# Fitting a minibinder to YjdB

The surface in question is a patch of strands and adjoining loops on YjdB, an uncharacterized protein from Bacillus subtilis. It presents aromatic, charged and polar side chains to an 86-residue minibinder.

Target: HEINSTPTEVKNISISPTHVIKIQDYNLPLKVGETYSVKNNSATRYWTDNQKVAEVDQNGLVTAKSKGKATITLFKGTAVFGKVYVTVY

Starting binder: LKRLTLEVRLGDRVFRKSKVFPEDAPYYRIQIWFEVDGYQFDLSKNSEGRYEFLVKYDDKFQFVEIEPGEIVNLPDFNGETVRVSE

Every structure and binding outcome here is computed, not measured. Each variant is built on and compared with the baseline, the best design so far.

## 1. Trp33Glu

Problem: Is the Trp33Glu variant a better binder than the starting design?

Solution: No, it is predicted to be poorer. Neither version of this strand 3 position gives a reliable pose, so contacts cannot explain why.

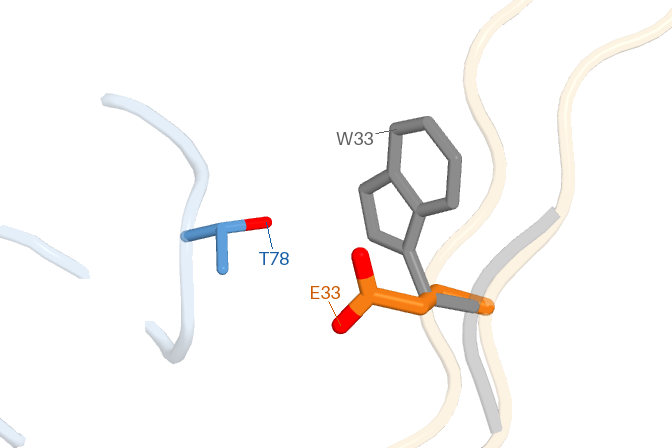
Trp33Glu near target Thr78, with the old side chain gray, the new orange and target residues blue. The close-ups each come from a single predicted structure, whose polar contacts are dashed; only those that persist from model to model count as bonds in the text.

## 2. Trp33Arg

Problem: Does Trp33Arg affect binding?

Solution: It seems to: predicted binding improves. The previously unplaced binder settles, with Arg33 lying against target Trp47, Thr48 and Gln51 and hydrogen-bonding to the Thr48 backbone. A long hydrogen-bond donor plausibly suits this polar edge. The change is kept.

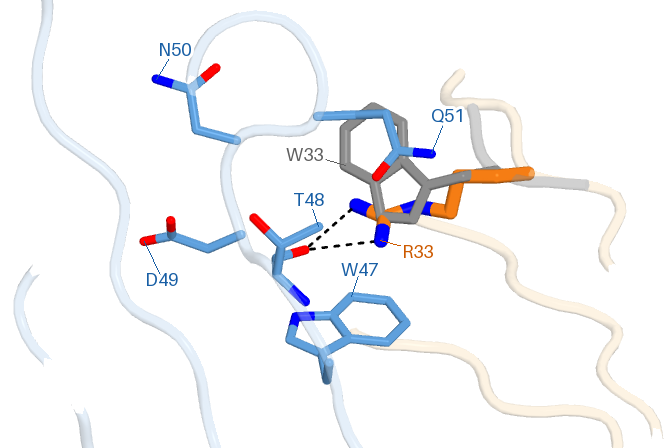
Trp33Arg beside target Trp47, Thr48 and Gln51.

## 3. Glu35Asp

Problem: Assume Glu35Asp is introduced. Is binding predicted to drop?

Solution: Yes, a drop is predicted. Shortening this strand 3 acid ends a faint touch on target Asp49, and the pose shifts. Despite new hydrogen bonds elsewhere, binder Tyr28 loses target Gln58 and Asn59, and binder Arg29 approaches the similarly charged target Lys65. Either could contribute.

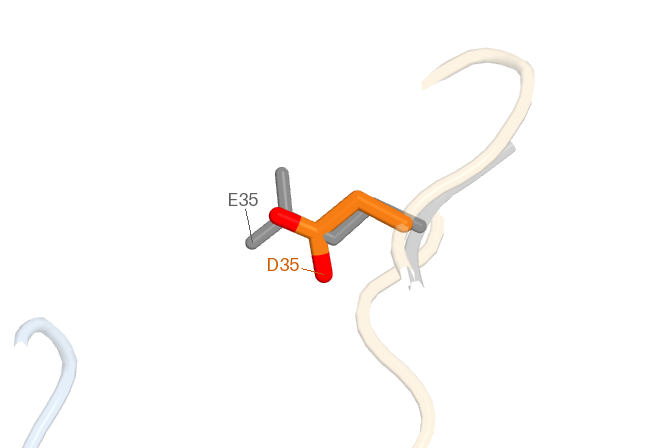
Glu35Asp, with no target residue close enough to draw.

## 4. Asp42Ser + Lys56Phe

Problem: Would Asp42Ser + Lys56Phe be a gain or a loss?

Solution: A large predicted loss, leaving no dependable pose. In the baseline, Asp42 on strand 4 forms a salt bridge with target Arg45 and, like Lys56 on strand 5, touches target Trp47. Losing the charge pair may matter, but the changes are not separated.

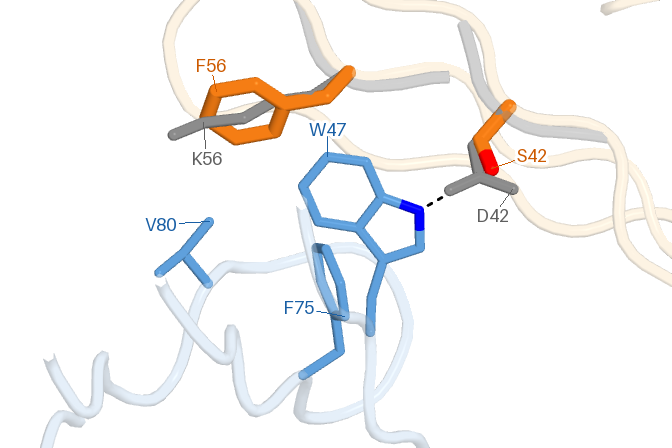
Asp42Ser + Lys56Phe near target Trp47, Phe75 and Val80.

## 5. Arg29Lys

Problem: What is the expected effect of Arg29Lys?

Solution: It is expected to enhance binding. In this binder loop, arginine has no lasting partner, whereas lysine forms a salt bridge with target Asp57. Both are positive, so geometry probably makes the difference. Lys29 joins the baseline.

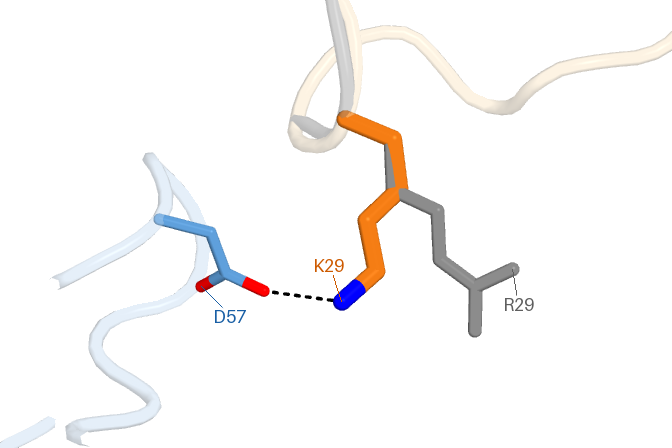
Arg29Lys beside target Asp57.

## 6. Gln62Tyr

Problem: Suppose Gln62Tyr is introduced. What happens to binding?

Solution: Little change is predicted. Gln62 on strand 6 makes no consistent contact, while tyrosine rests on target Ile13 and Ile15 in a shifted pose. These and other added contacts bring no evident benefit, and Gln62 stays.

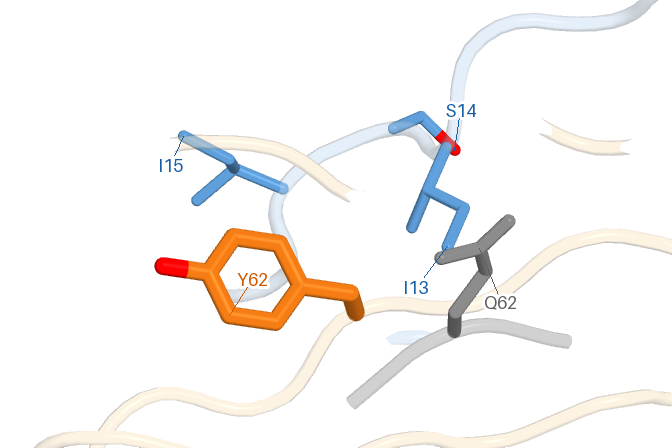
Gln62Tyr beside target Ile13, Ser14 and Ile15.

## 7. Gln40Asn + Phe63Met

Problem: Does Gln40Asn + Phe63Met bind better than the baseline?

Solution: No, it is modelled as far poorer, without a trustworthy pose. Baseline Gln40 on strand 4 touches target Trp47 and Asp49 and hydrogen-bonds to the latter's backbone. Phe63 on strand 6 covers target Phe75 and Thr78. Asparagine may be too short for that bond, though neither change is isolated.

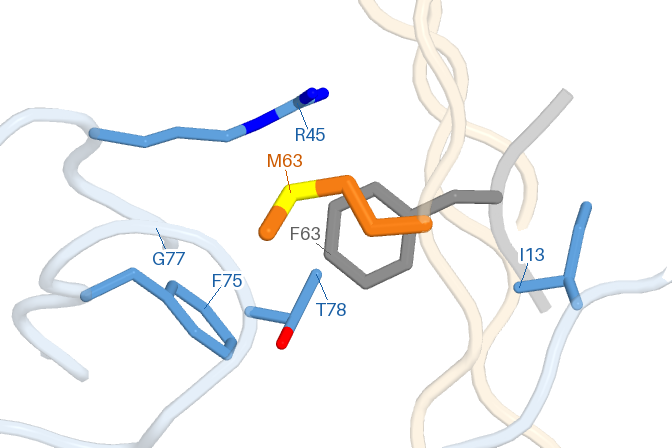
Phe63Met near target Arg45, Phe75 and Thr78.

## 8. Glu35Asp + Phe63Met

Problem: Does Glu35Asp + Phe63Met alter binding?

Solution: Apparently so: computed binding improves, and both changes are kept. Flexible Met63 retains target Phe75 and trades Thr78 for Arg45, while binder Leu54 also reaches Phe75. Position 35 goes from grazing target Asp49 and Gln51 to grazing only Gln51. Better nonpolar packing is plausible, but neither change is tested alone on this baseline. Tolerance of Met63 does cast suspicion on Gln40Asn in variant 7.

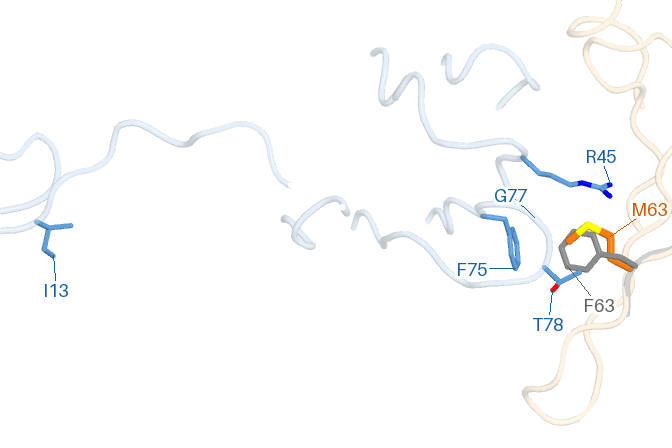
Phe63Met among target Ile13, Arg45, Phe75 and Thr78.

## 9. Arg33Trp

Problem: With Arg33Trp, is binding predicted to fall?

Solution: Yes, it is predicted to fall sharply. Tryptophan keeps the hydrogen bond to the target Thr48 backbone and the Gln51 contact, but no longer nestles against Thr48, and binder Met63 leaves target Phe75. Other contacts appear, so the size of the loss is not well explained.

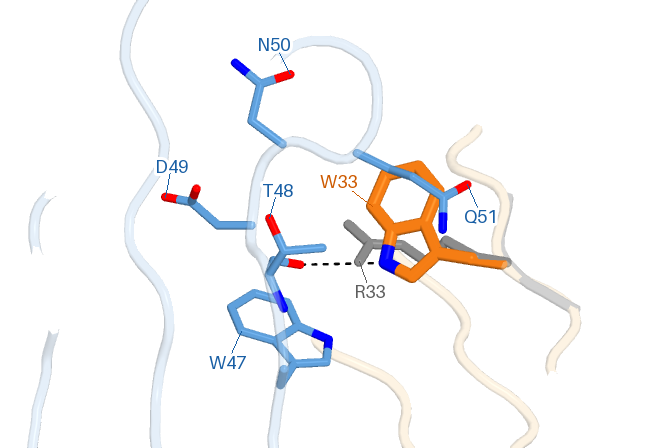
Arg33Trp beside target Trp47, Thr48 and Gln51.

## 10. Leu54Tyr + Met63Gln

Problem: Is Leu54Tyr + Met63Gln a gain or a loss?

Solution: A heavy predicted loss, with the binder's placement now uncertain. Baseline Leu54 on strand 5 sits against target Arg45, Trp47 and Phe75, and Met63 shares Arg45 and Phe75. Tyrosine may crowd this cluster, glutamine may be too polar, or both.

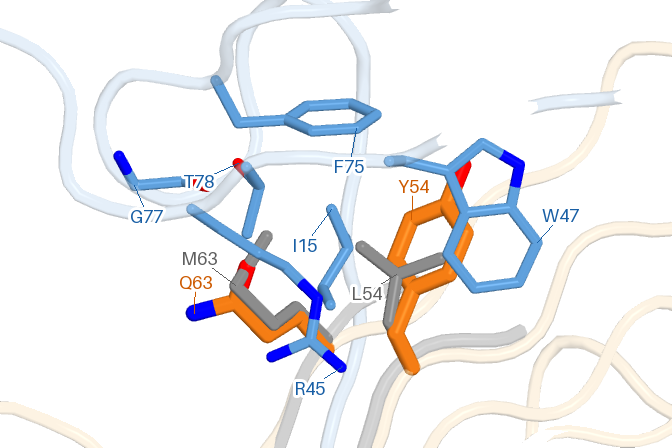
Leu54Tyr + Met63Gln near target Arg45, Trp47 and Phe75.

## 11. Phe53Asp

Problem: What effect is expected from Phe53Asp?

Solution: It is expected to diminish binding greatly. Phe53 only brushes target Arg45, yet aspartate leaves no reliable pose. Direct contacts do not explain this; perhaps the ring supports the binder's fold around strand 5.

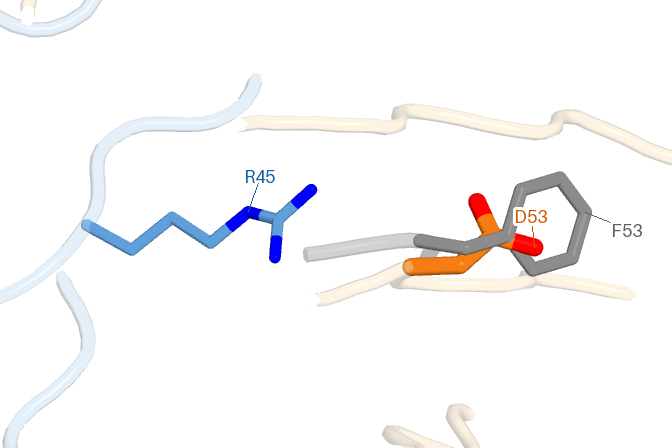
Phe53Asp near target Arg45.

## 12. Asp42His

Problem: What would happen to binding with Asp42His?

Solution: It is predicted to weaken severely, and no clear pose remains. Asp42 touches target Trp47 and holds target Arg45 through a salt bridge and a hydrogen bond from its own backbone. Histidine, like serine earlier, lacks the negative charge, suggesting that the acid anchors the binder.

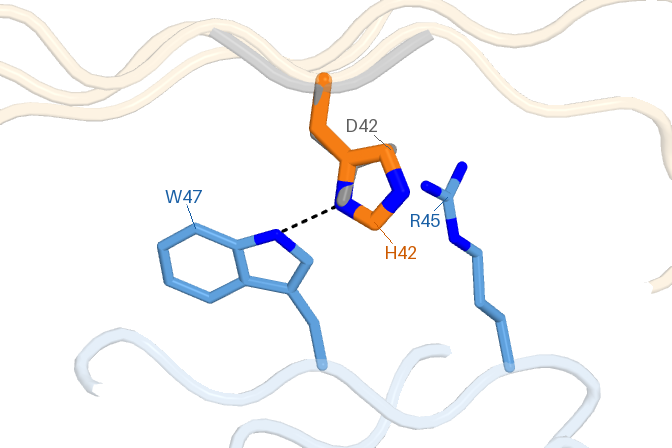
Asp42His near target Arg45 and Trp47.

## 13. Ser44Thr

Problem: Does Ser44Thr make a better binder than the baseline?

Solution: Yes, it is predicted to be better. Ser44 on strand 4 touches only target Gln58. Threonine keeps that contact while leaning on and hydrogen-bonding to target Arg45. Its extra methyl probably fills space and orients the hydroxyl. Thr44 is carried forward.

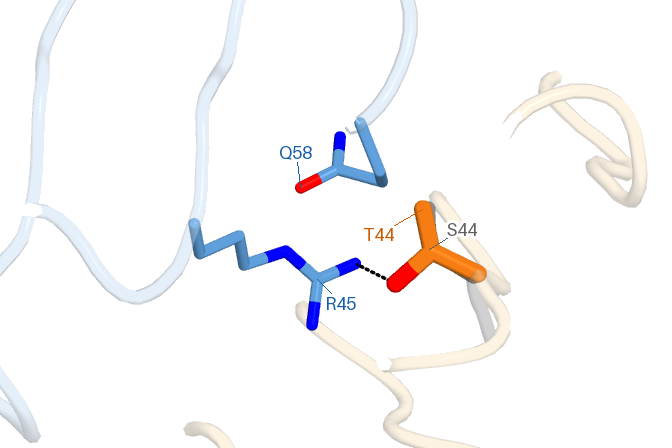
Ser44Thr beside target Arg45 and Gln58.

## 14. Leu54Ala

Problem: Does Leu54Ala make a difference to binding?

Solution: It seems to: modelled binding weakens greatly. Alanine retains target Trp47 but loses Arg45 and Phe75. The backbones of binder Asp42 and Glu52 also lose their hydrogen bonds to target Arg45, suggesting that leucine helps hold that arginine in place.

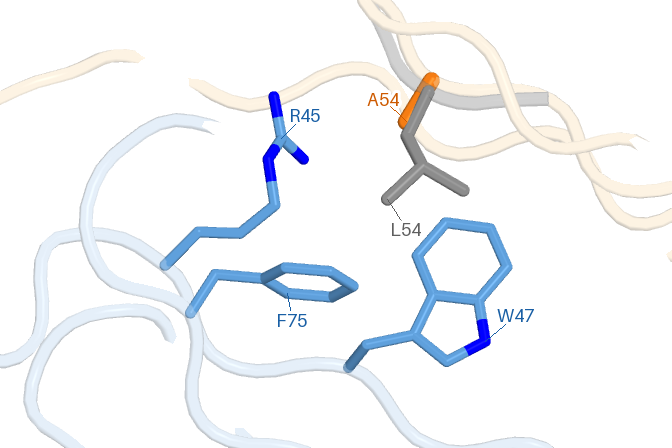
Leu54Ala near target Arg45, Trp47 and Phe75.

## 15. Arg33His + Leu54Asp

Problem: Assume Arg33His + Leu54Asp is introduced. Is binding predicted to drop?

Solution: Yes, a steep drop is predicted, with a different pose. His33 loses arginine's hold on target Thr48 and Gln51, and Asp54 pairs with target Lys76 instead of covering the aromatic patch. An acid probably suits that patch poorly, though both changes may contribute.

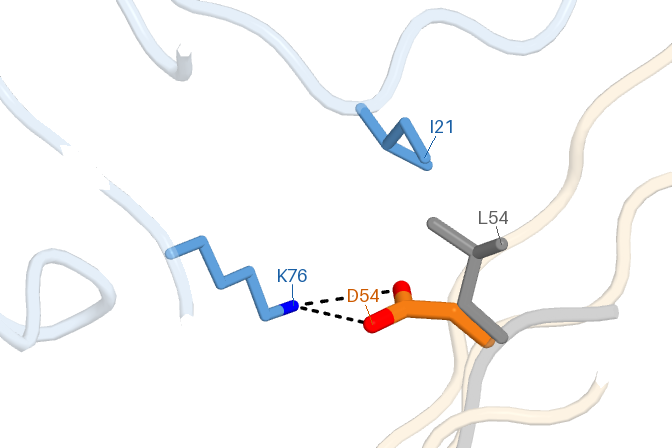
Leu54Asp near target Ile21 and Lys76.

## The resulting design

The best design is variant 13, carrying Arg29Lys + Trp33Arg + Glu35Asp + Ser44Thr + Phe63Met. It is predicted to bind far better than the start, with a confidently modelled interface.

Final binder: LKRLTLEVRLGDRVFRKSKVFPEDAPYYKIQIRFDVDGYQFDLTKNSEGRYEFLVKYDDKFQMVEIEPGEIVNLPDFNGETVRVSE

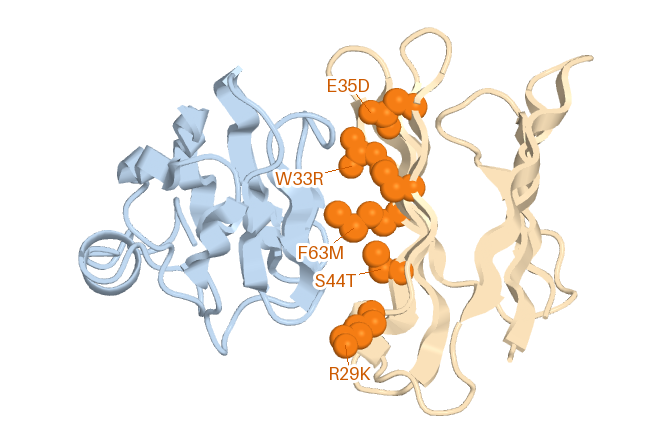
The final complex, with the target pale blue, the binder pale orange and side chains that differ from the start as orange spheres.

## What YjdB wants from a binder

The predictions favor a binder sheet laid over target Arg45, Trp47 and Phe75. A medium-sized nonpolar residue, binder Leu54, touches all three, while binder Lys56, Phe61 and Met63 extend the cover over the aromatic rings. Around target Arg45, the favored binder supplies acids at 42 and 52 and threonine at 44.

At the edge, long hydrogen-bond donors, binder Arg33 and Gln40, reach the target backbone at Thr48 and Asp49, and binder Tyr28 pairs backbone to backbone with target Gln58. Lysine is preferred to arginine at 29, although its salt bridge is not among the final contacts.

The predictions argue against removing the acid at 42, replacing Arg33, shrinking Leu54 or putting an acid in place of Phe53. Bulky or charged residues at 54 and a shorter amide at 40 also look unfavorable, though only paired changes test them. Extra contacts alone do not ensure better predicted binding.